Target, the bacterial RNA-binding protein KhpA: MFKELVEQIAKAIADHPDKVQVTEVVGERTCVLELRVAPEDLGKIIGRQGRTARAIRTILSAAATKQGKRAVLEILE

Starting binder, a nanobody (VHH): QVQLVESGGGLVQPGGSLRLSCVDSRSTISKYENNWYRQAPGKERELVAALLRSGGTAYADSVKGRFTISRDNAKNTVYLQMRDLKPEDTAVYYCNLQGLGGDGDDPWGQGTQVTVSS

This is the structural model for those sequences.
């Protein structure tokens, strides 16, 4: 389940894991994962060098490809 | 390939202001998260400001209240307005576009030099 994958990673990074919310919007071949975090955690999710968000998206993309799907991650405030 | 061009840097006295611009003629910037990074000599590149597609922003603690990220979709341009500049803001500044599928910008552009010195 892509939602749980993103939730576990985001909660591990965030200072406020109780405010992490992931919504999965399922299309025919594409899933959009909407990640909401506390505003003070946005920088941590993006990463100081921008690599954290890209790593999450890379892992999500690999998991989706295994299932013949596309998945993308939208970070929301 | 995405190729970002940063501009607007220069030499400025402490307390001064500069506005940096980032343009990419091959990409629609509103489809991406738009970020500014900086790298001082001998230091790692660090995130300065991020602009989500939704309009949400994040800033490094060292620049909050002094820097503002924005974009003009009609001009396909991302801006970083810098005010109350300090010597510690001296760095090469880079913009970056990040795709929602994990396709990031892996060659960085040349950046634009900002030097804050009396």

The site on KhpA spans a helical face and the strand beside it. The helices and their connecting loop present Leu42, Ile46, Gln49, Gly50 and the basic pair Arg54 and Arg57. The strand runs from Ala71 to Leu76, mixing hydrophobic side chains with the acidic Glu74, and is followed by Glu77. Both chains are numbered sequentially, so binder positions follow no antibody scheme. All structures and outcomes here are computed, so they are plausible estimates and not measurements.

In the starting design, the binder's CDR2 lays Leu52 against target Leu42, Ile75 and Leu76, and pairs Arg53 with target Glu74. In CDR3, Leu100 hydrogen-bonds to target Leu73, backbone to backbone. Binder Glu33, Gln98 and Asp106 engage the basic pair, while framework residues meet the target loop around Gln49. Each mutant is made from the best design so far, the incumbent, and compared with it.

Adding G99D to the binder should make binding much weaker. Gly99 in CDR3 only grazes target Arg57, and with aspartate there the binder cannot be placed reliably. An acid near an arginine looks attractive, but the loop may need the small size or backbone freedom of glycine.

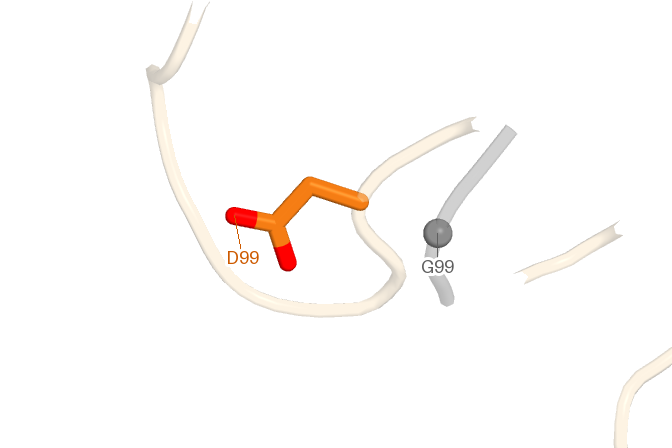
G99D, with no target residue near enough to draw; close-ups show the old side chain in gray, the new one in orange and target residues in blue. Throughout, dashed lines are the polar contacts of just the one model drawn; some don't hold up in repeat predictions, and the text doesn't count them.

What G56K is predicted to do is reduce binding sharply. Gly56 in CDR2 lies at the fringe of target Glu77, yet lysine yields no dependable complex, let alone a salt bridge. This glycine may also be there for loop shape, and it stays.

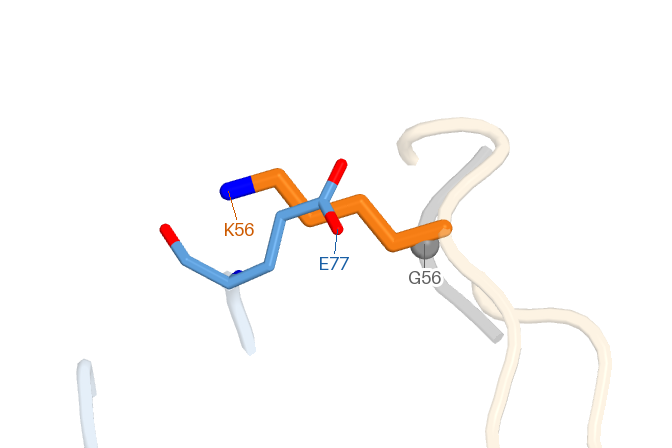
G56K laid onto the earlier design's pose, beside target Glu77.

Against the incumbent, Q98W comes out far worse in predicted binding. Gln98 in CDR3 rests against target Arg54 and hydrogen-bonds to Arg57, whereas the mutant has no trustworthy placement. Tryptophan is probably too bulky for this polar spot.

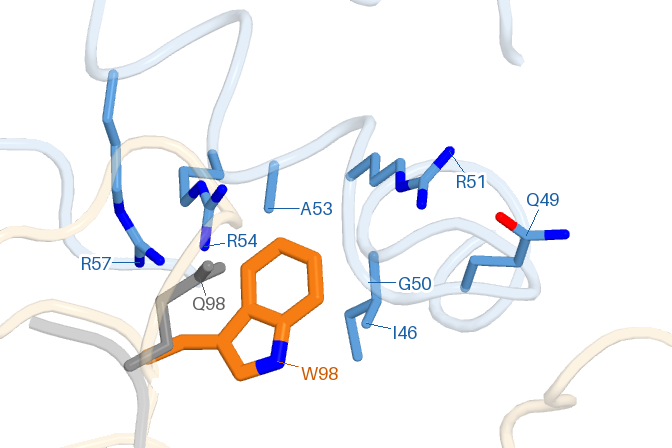
Q98W laid onto the earlier design's pose, among target residues including Ile46, Arg54 and Arg57.

In the G99I+D106T mutant, modelled recognition of the target is much poorer. The pair puts a branched side chain on the CDR3 glycine near target Arg57 and removes the acid that bridged to target Arg54. The complex becomes uncertain, and either mutation could be responsible.

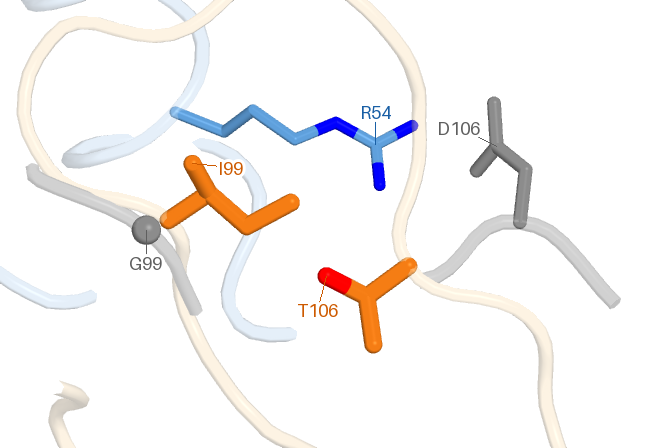
G99I+D106T laid onto the earlier design's pose, with target Arg54.

Adding A50W should make binding much tighter. Ala50 in CDR2 hardly reaches target Ile46, while tryptophan lies against Ile46, Gly50 and Arg54. The ring plausibly fills empty space over the target's glycine, where a flat group can approach the backbone closely.

The framework contacts shift too. Binder Tyr37 gains hydrogen bonds to target Arg54 and the Gln49 backbone, while binder Leu47 loses its contact with target Ile46 and its backbone bond to Arg48. Binder Glu33 also comes near the like charge of target Glu74. A50W is carried forward.

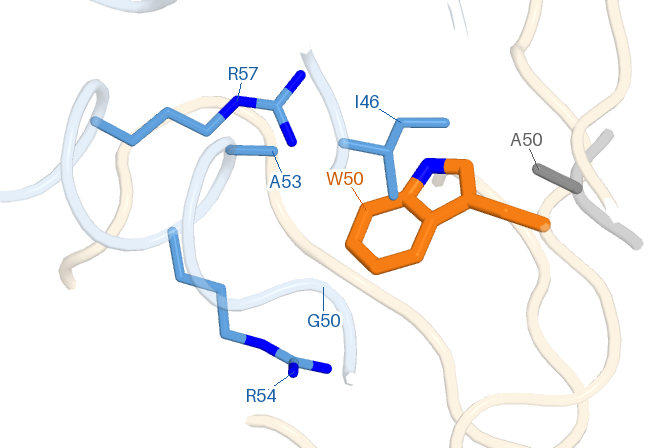
A50W with target Ile46, Gly50, Ala53, Arg54 and Arg57.

The expected effect of L52Q is a large loss of binding. Leu52 in CDR2 sits against target Leu42 and Ile75, and glutamine leaves the binder without a settled position. The two side chains are similar in size, which suggests that the trouble is a polar amide on a hydrophobic patch.

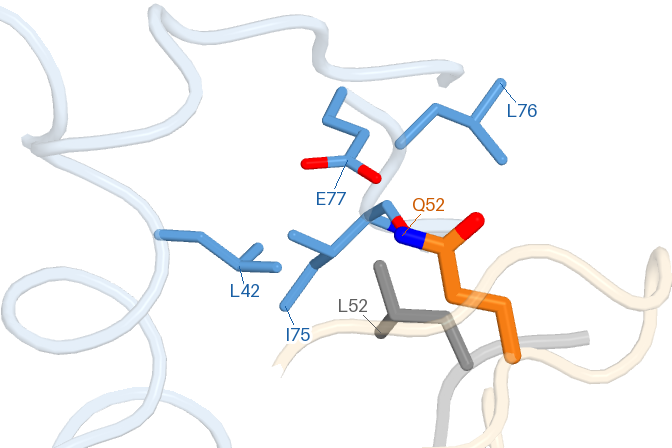
L52Q with target Leu42, Ile75, Leu76 and Glu77.

Compared with the incumbent, W50A+D103Y is predicted to bind far worse. It strips the ring from target Ile46, Gly50 and Arg54, and removes a salt bridge between CDR3 Asp103 and target Arg70. No credible complex results. Losing tryptophan is a likely cause, though the tyrosine may add to the damage.

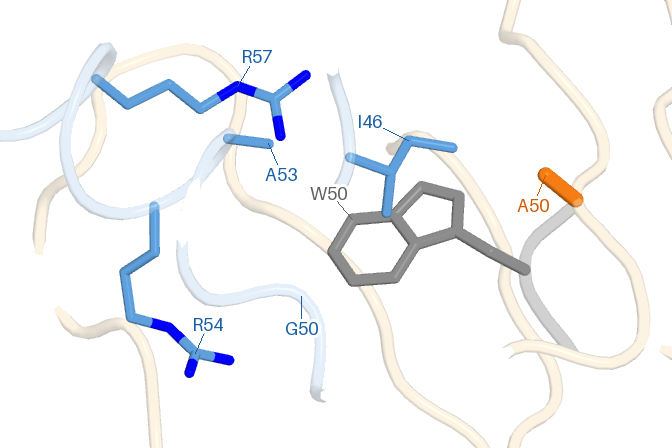
The W50A mutation of this pair, with target Ile46, Gly50 and Arg54.

In the W50A+Q98G mutant, predicted recognition is much poorer. Besides the tryptophan, the binder gives up Gln98, which in this incumbent both touches and hydrogen-bonds to target Arg54. Two supports on the same helix go at once, which may be why no clear binding mode remains.

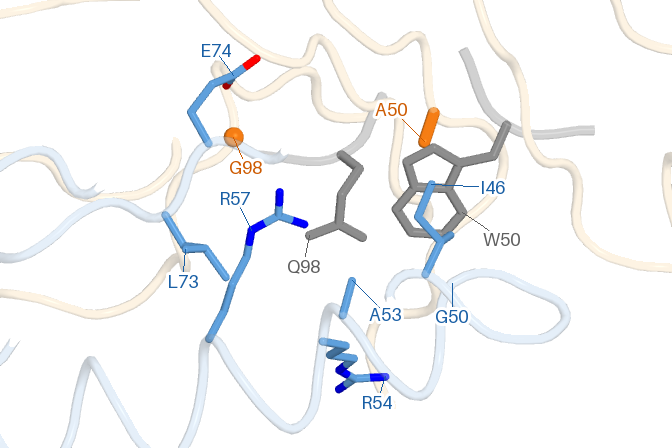
W50A+Q98G with target residues including Ile46, Gly50, Arg54 and Arg57.

Introducing G56K+N96D should weaken binding greatly. Binder Gly56 skirts target Leu42 and Glu77, and Asn96 in CDR3 hydrogen-bonds to target Arg54. Aspartate could in principle pair with that arginine, but the mutant cannot be positioned with any assurance. G56K was already harmful alone, so this says little about N96D.

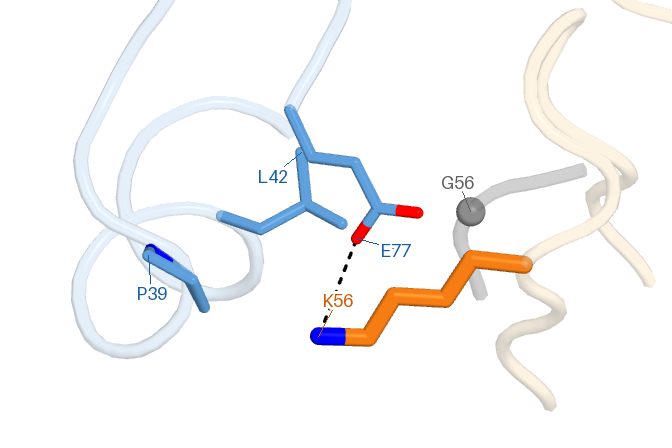
The G56K mutation of this pair, with target Pro39, Leu42 and Glu77.

What T57A does, by prediction, is improve binding. Thr57 in CDR2 only brushes target Leu42, and alanine is just as marginal, near Leu42 and Glu77. Its own contacts do not explain the gain, but neighbouring binder Ala58 now settles onto target Leu42, so the smaller residue may let this segment seat better. T57A joins A50W in the incumbent.

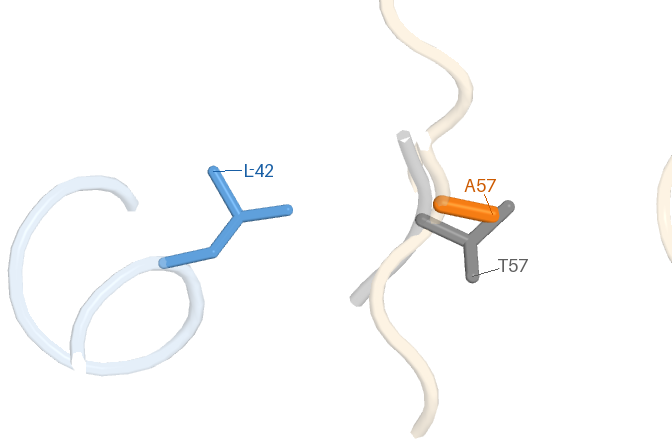
T57A beside target Leu42.

Set against the incumbent, G101S is computed to be about equivalent. Gly101 in CDR3 lightly touches target Arg57, Arg70, Ala71 and Val72, and serine keeps much the same loose association. Binder Trp50 picks up target Ala53, to no evident benefit. The position seems to have room for a small side chain, but the mutation is not kept.

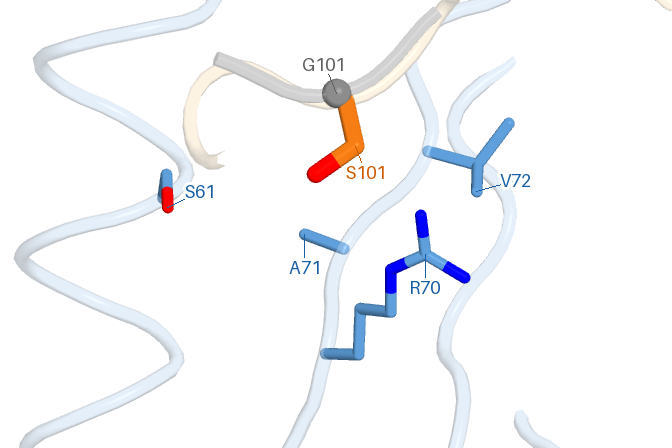
G101S with target Ser61, Arg70, Ala71 and Val72.

In the S54Y+D106Y mutant, modelled recognition is better. Ser54 in CDR2 scarcely meets target Ile75 and Leu76, whereas tyrosine lies along Glu74 and Leu76. In CDR3, Tyr106 forfeits the salt bridge to target Arg54 and finds no lasting contact in return. Binder Tyr37 also loses its bond to the target Gln49 backbone, and binder Arg53 is less closely packed with target Glu74.

Added coverage of the strand is the natural explanation, but neither mutation is tested alone. Both are carried forward.

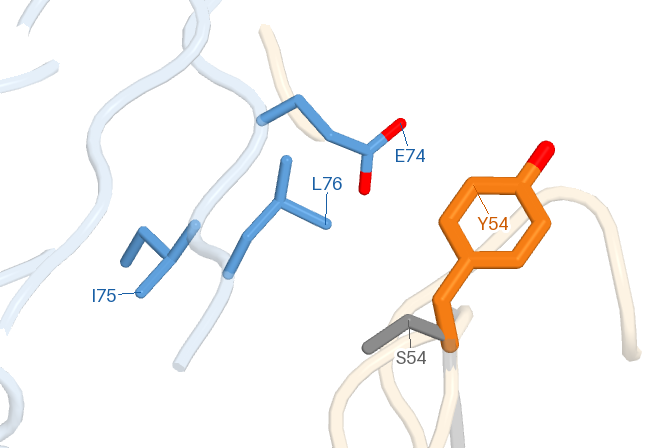
The S54Y mutation of this pair, with target Glu74, Ile75 and Leu76.

Adding L52I should make little difference to binding. Isoleucine meets the same target residues as leucine, namely Leu42, Ile75 and Leu76, although binder Ala58 slips off Leu42. The patch appears to accept either aliphatic shape, and the incumbent keeps leucine.

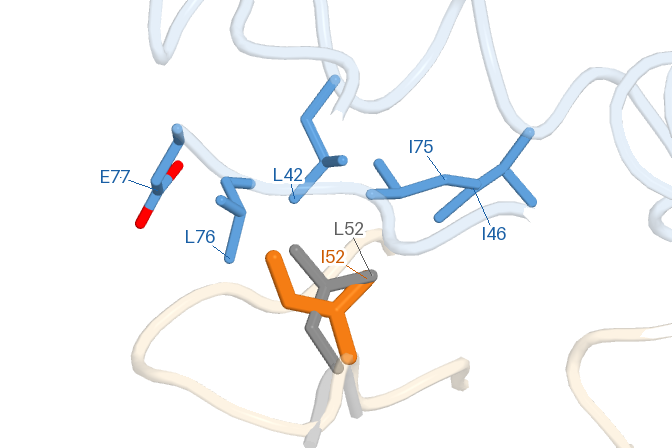
L52I with target residues including Leu42, Ile75 and Leu76.

What L52F is expected to do is reduce binding. Phenylalanine holds target Leu42 and Ile75 but trades Leu76 for Ile46. Binder Tyr54 loses target Glu74, binder Ala58 loses target Leu42, and the framework hydrogen bonds to target Gln49 are rearranged. The larger ring seems to unsettle its present neighbours, and it is not adopted.

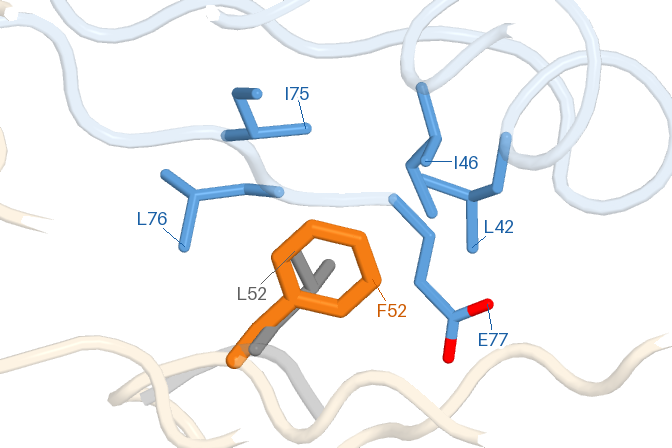
L52F with target Leu42, Ile46, Ile75, Leu76 and Glu77.

Relative to the incumbent, Y54F is predicted to bind about equally well. Phenylalanine covers target Glu74 and Leu76 as tyrosine does, while binder Ala58 moves from target Leu42 to Ile46. The hydroxyl therefore appears dispensable, though with nothing gained the tyrosine stays.

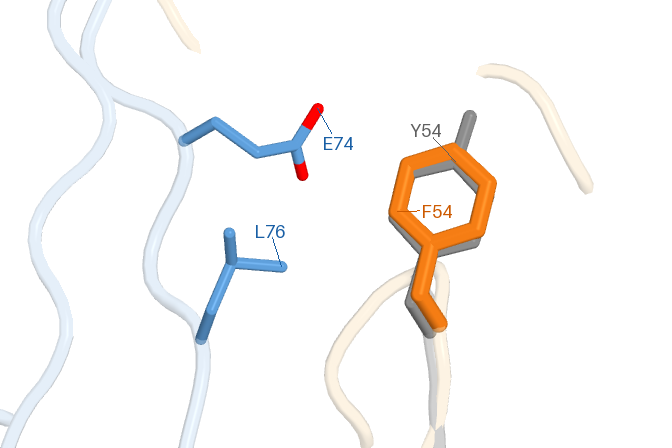
Y54F with target Glu74 and Leu76.

When W50A+Q98G is made on the present incumbent, computed recognition is much poorer. The binder loses the ring over target Ile46 and Gly50 along with the glutamine against target Arg54, and its placement becomes unreliable. The mutations gained since this pair was first tried evidently cannot make up for it.

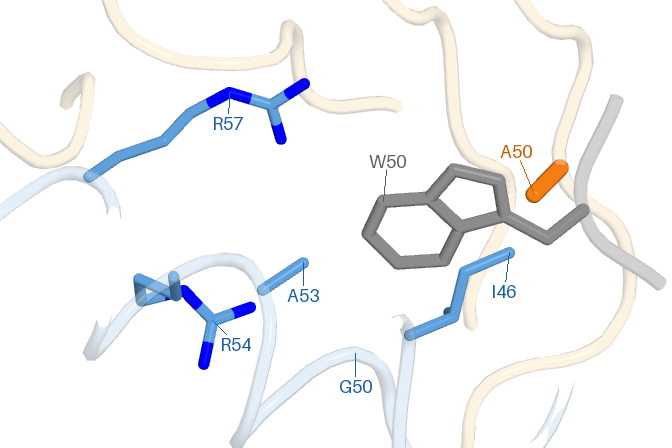
The W50A mutation of this pair, with target Ile46, Gly50, Ala53, Arg54 and Arg57.

Adding L52F+A58V should leave binding about as it is. Phe52 again exchanges target Leu76 for Ile46, while Val58 in CDR2 reaches target Leu42, Gly43 and Ile46, where alanine met only Leu42. Binder Tyr54 leaves target Glu74 and hydrogen-bonds to Glu77, and binder Leu100 loses its backbone bond to target Arg57.

Since L52F alone is worse on the same incumbent, valine appears to compensate, perhaps through its broader contact with the helix. Its value beside Leu52 is untested, and the pair is not kept.

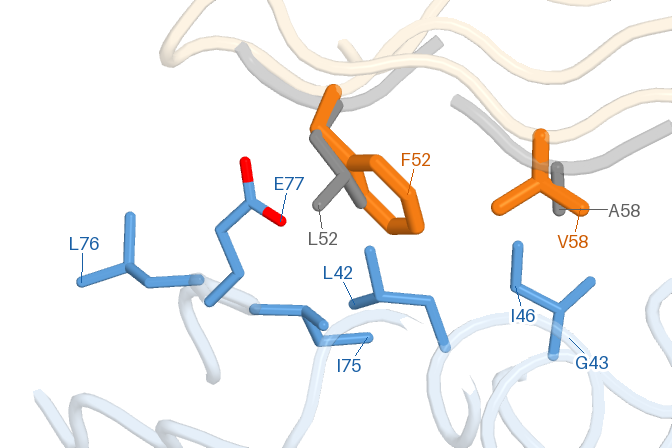
L52F+A58V with target Leu42, Gly43, Ile46, Ile75, Leu76 and Glu77.

The predicted effect of L52R is a steep fall in binding. Arginine brings a long, charged side chain to where leucine nestles among target Leu42, Ile75 and Leu76, and no convincing complex forms. As with glutamine, polarity seems to be the problem, despite the target acids nearby.

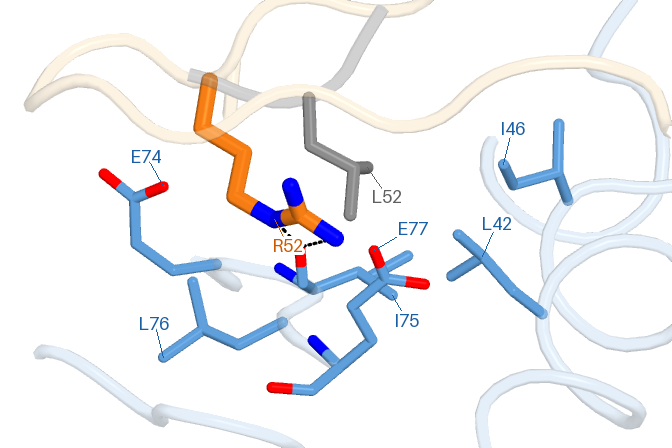
L52R with target residues including Leu42, Glu74, Ile75, Leu76 and Glu77.

Against the incumbent, L52I+A57E is computed to be far worse. Binder Leu52 occupies the hydrophobic patch and Ala57 borders target Leu42 and Glu77, but the mutant has no well-defined position. Because L52I alone is tolerated, suspicion falls on the glutamate, which may repel target Glu77 or crowd a spot where alanine outperforms threonine.

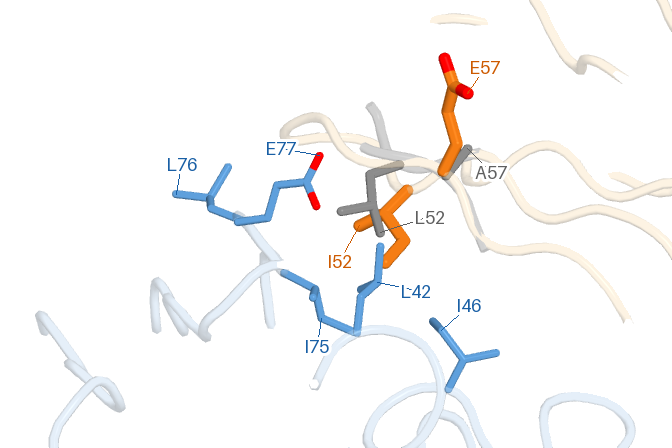
L52I+A57E laid onto the earlier design's pose, with target residues including Leu42, Ile75 and Glu77.

The best design overall is A50W+S54Y+T57A+D106Y, which has a confidently modelled interface and is predicted to bind far better than the start.

Final binder: QVQLVESGGGLVQPGGSLRLSCVDSRSTISKYENNWYRQAPGKERELVAWLLRYGGAAYADSVKGRFTISRDNAKNTVYLQMRDLKPEDTAVYYCNLQGLGGDGDYPWGQGTQVTVSS

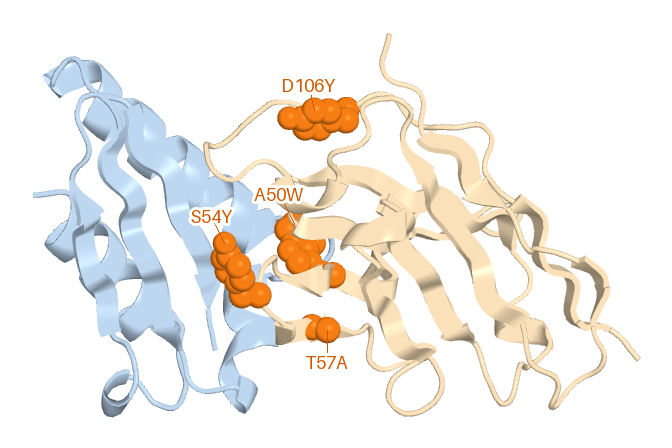
The final complex, with the target in pale blue, the binder in pale orange and the side chains that differ from the start as orange spheres.

The predictions favor a binder whose CDR2 covers the hydrophobic surface between KhpA's helices and strand. That means tryptophan at binder position 50, over target Ile46 and Gly50, and leucine or isoleucine at 52, against target Leu42, Ile75 and Leu76. Tyrosine and phenylalanine serve equally at binder position 54, and alanine is preferred at 57. Phenylalanine at 52 breaks even only when accompanied by valine at 58.

Around this core, the favored design keeps salt bridges from binder Glu33 to target Arg57 and from binder Arg53 to target Glu74. Binder Tyr37 and Gln98 hold target Arg54, and binder Leu100 pairs with the backbone of target Leu73. The salt bridge from binder Asp106 appears expendable, at least alongside Tyr54. The binder changes that the predictions argue against are shrinking Trp50, putting a polar or charged residue at 52, putting a bulky ring at 98, placing an acid at 57, and giving Gly56 or Gly99 a large or charged side chain, even when an opposite charge on the target looks within reach.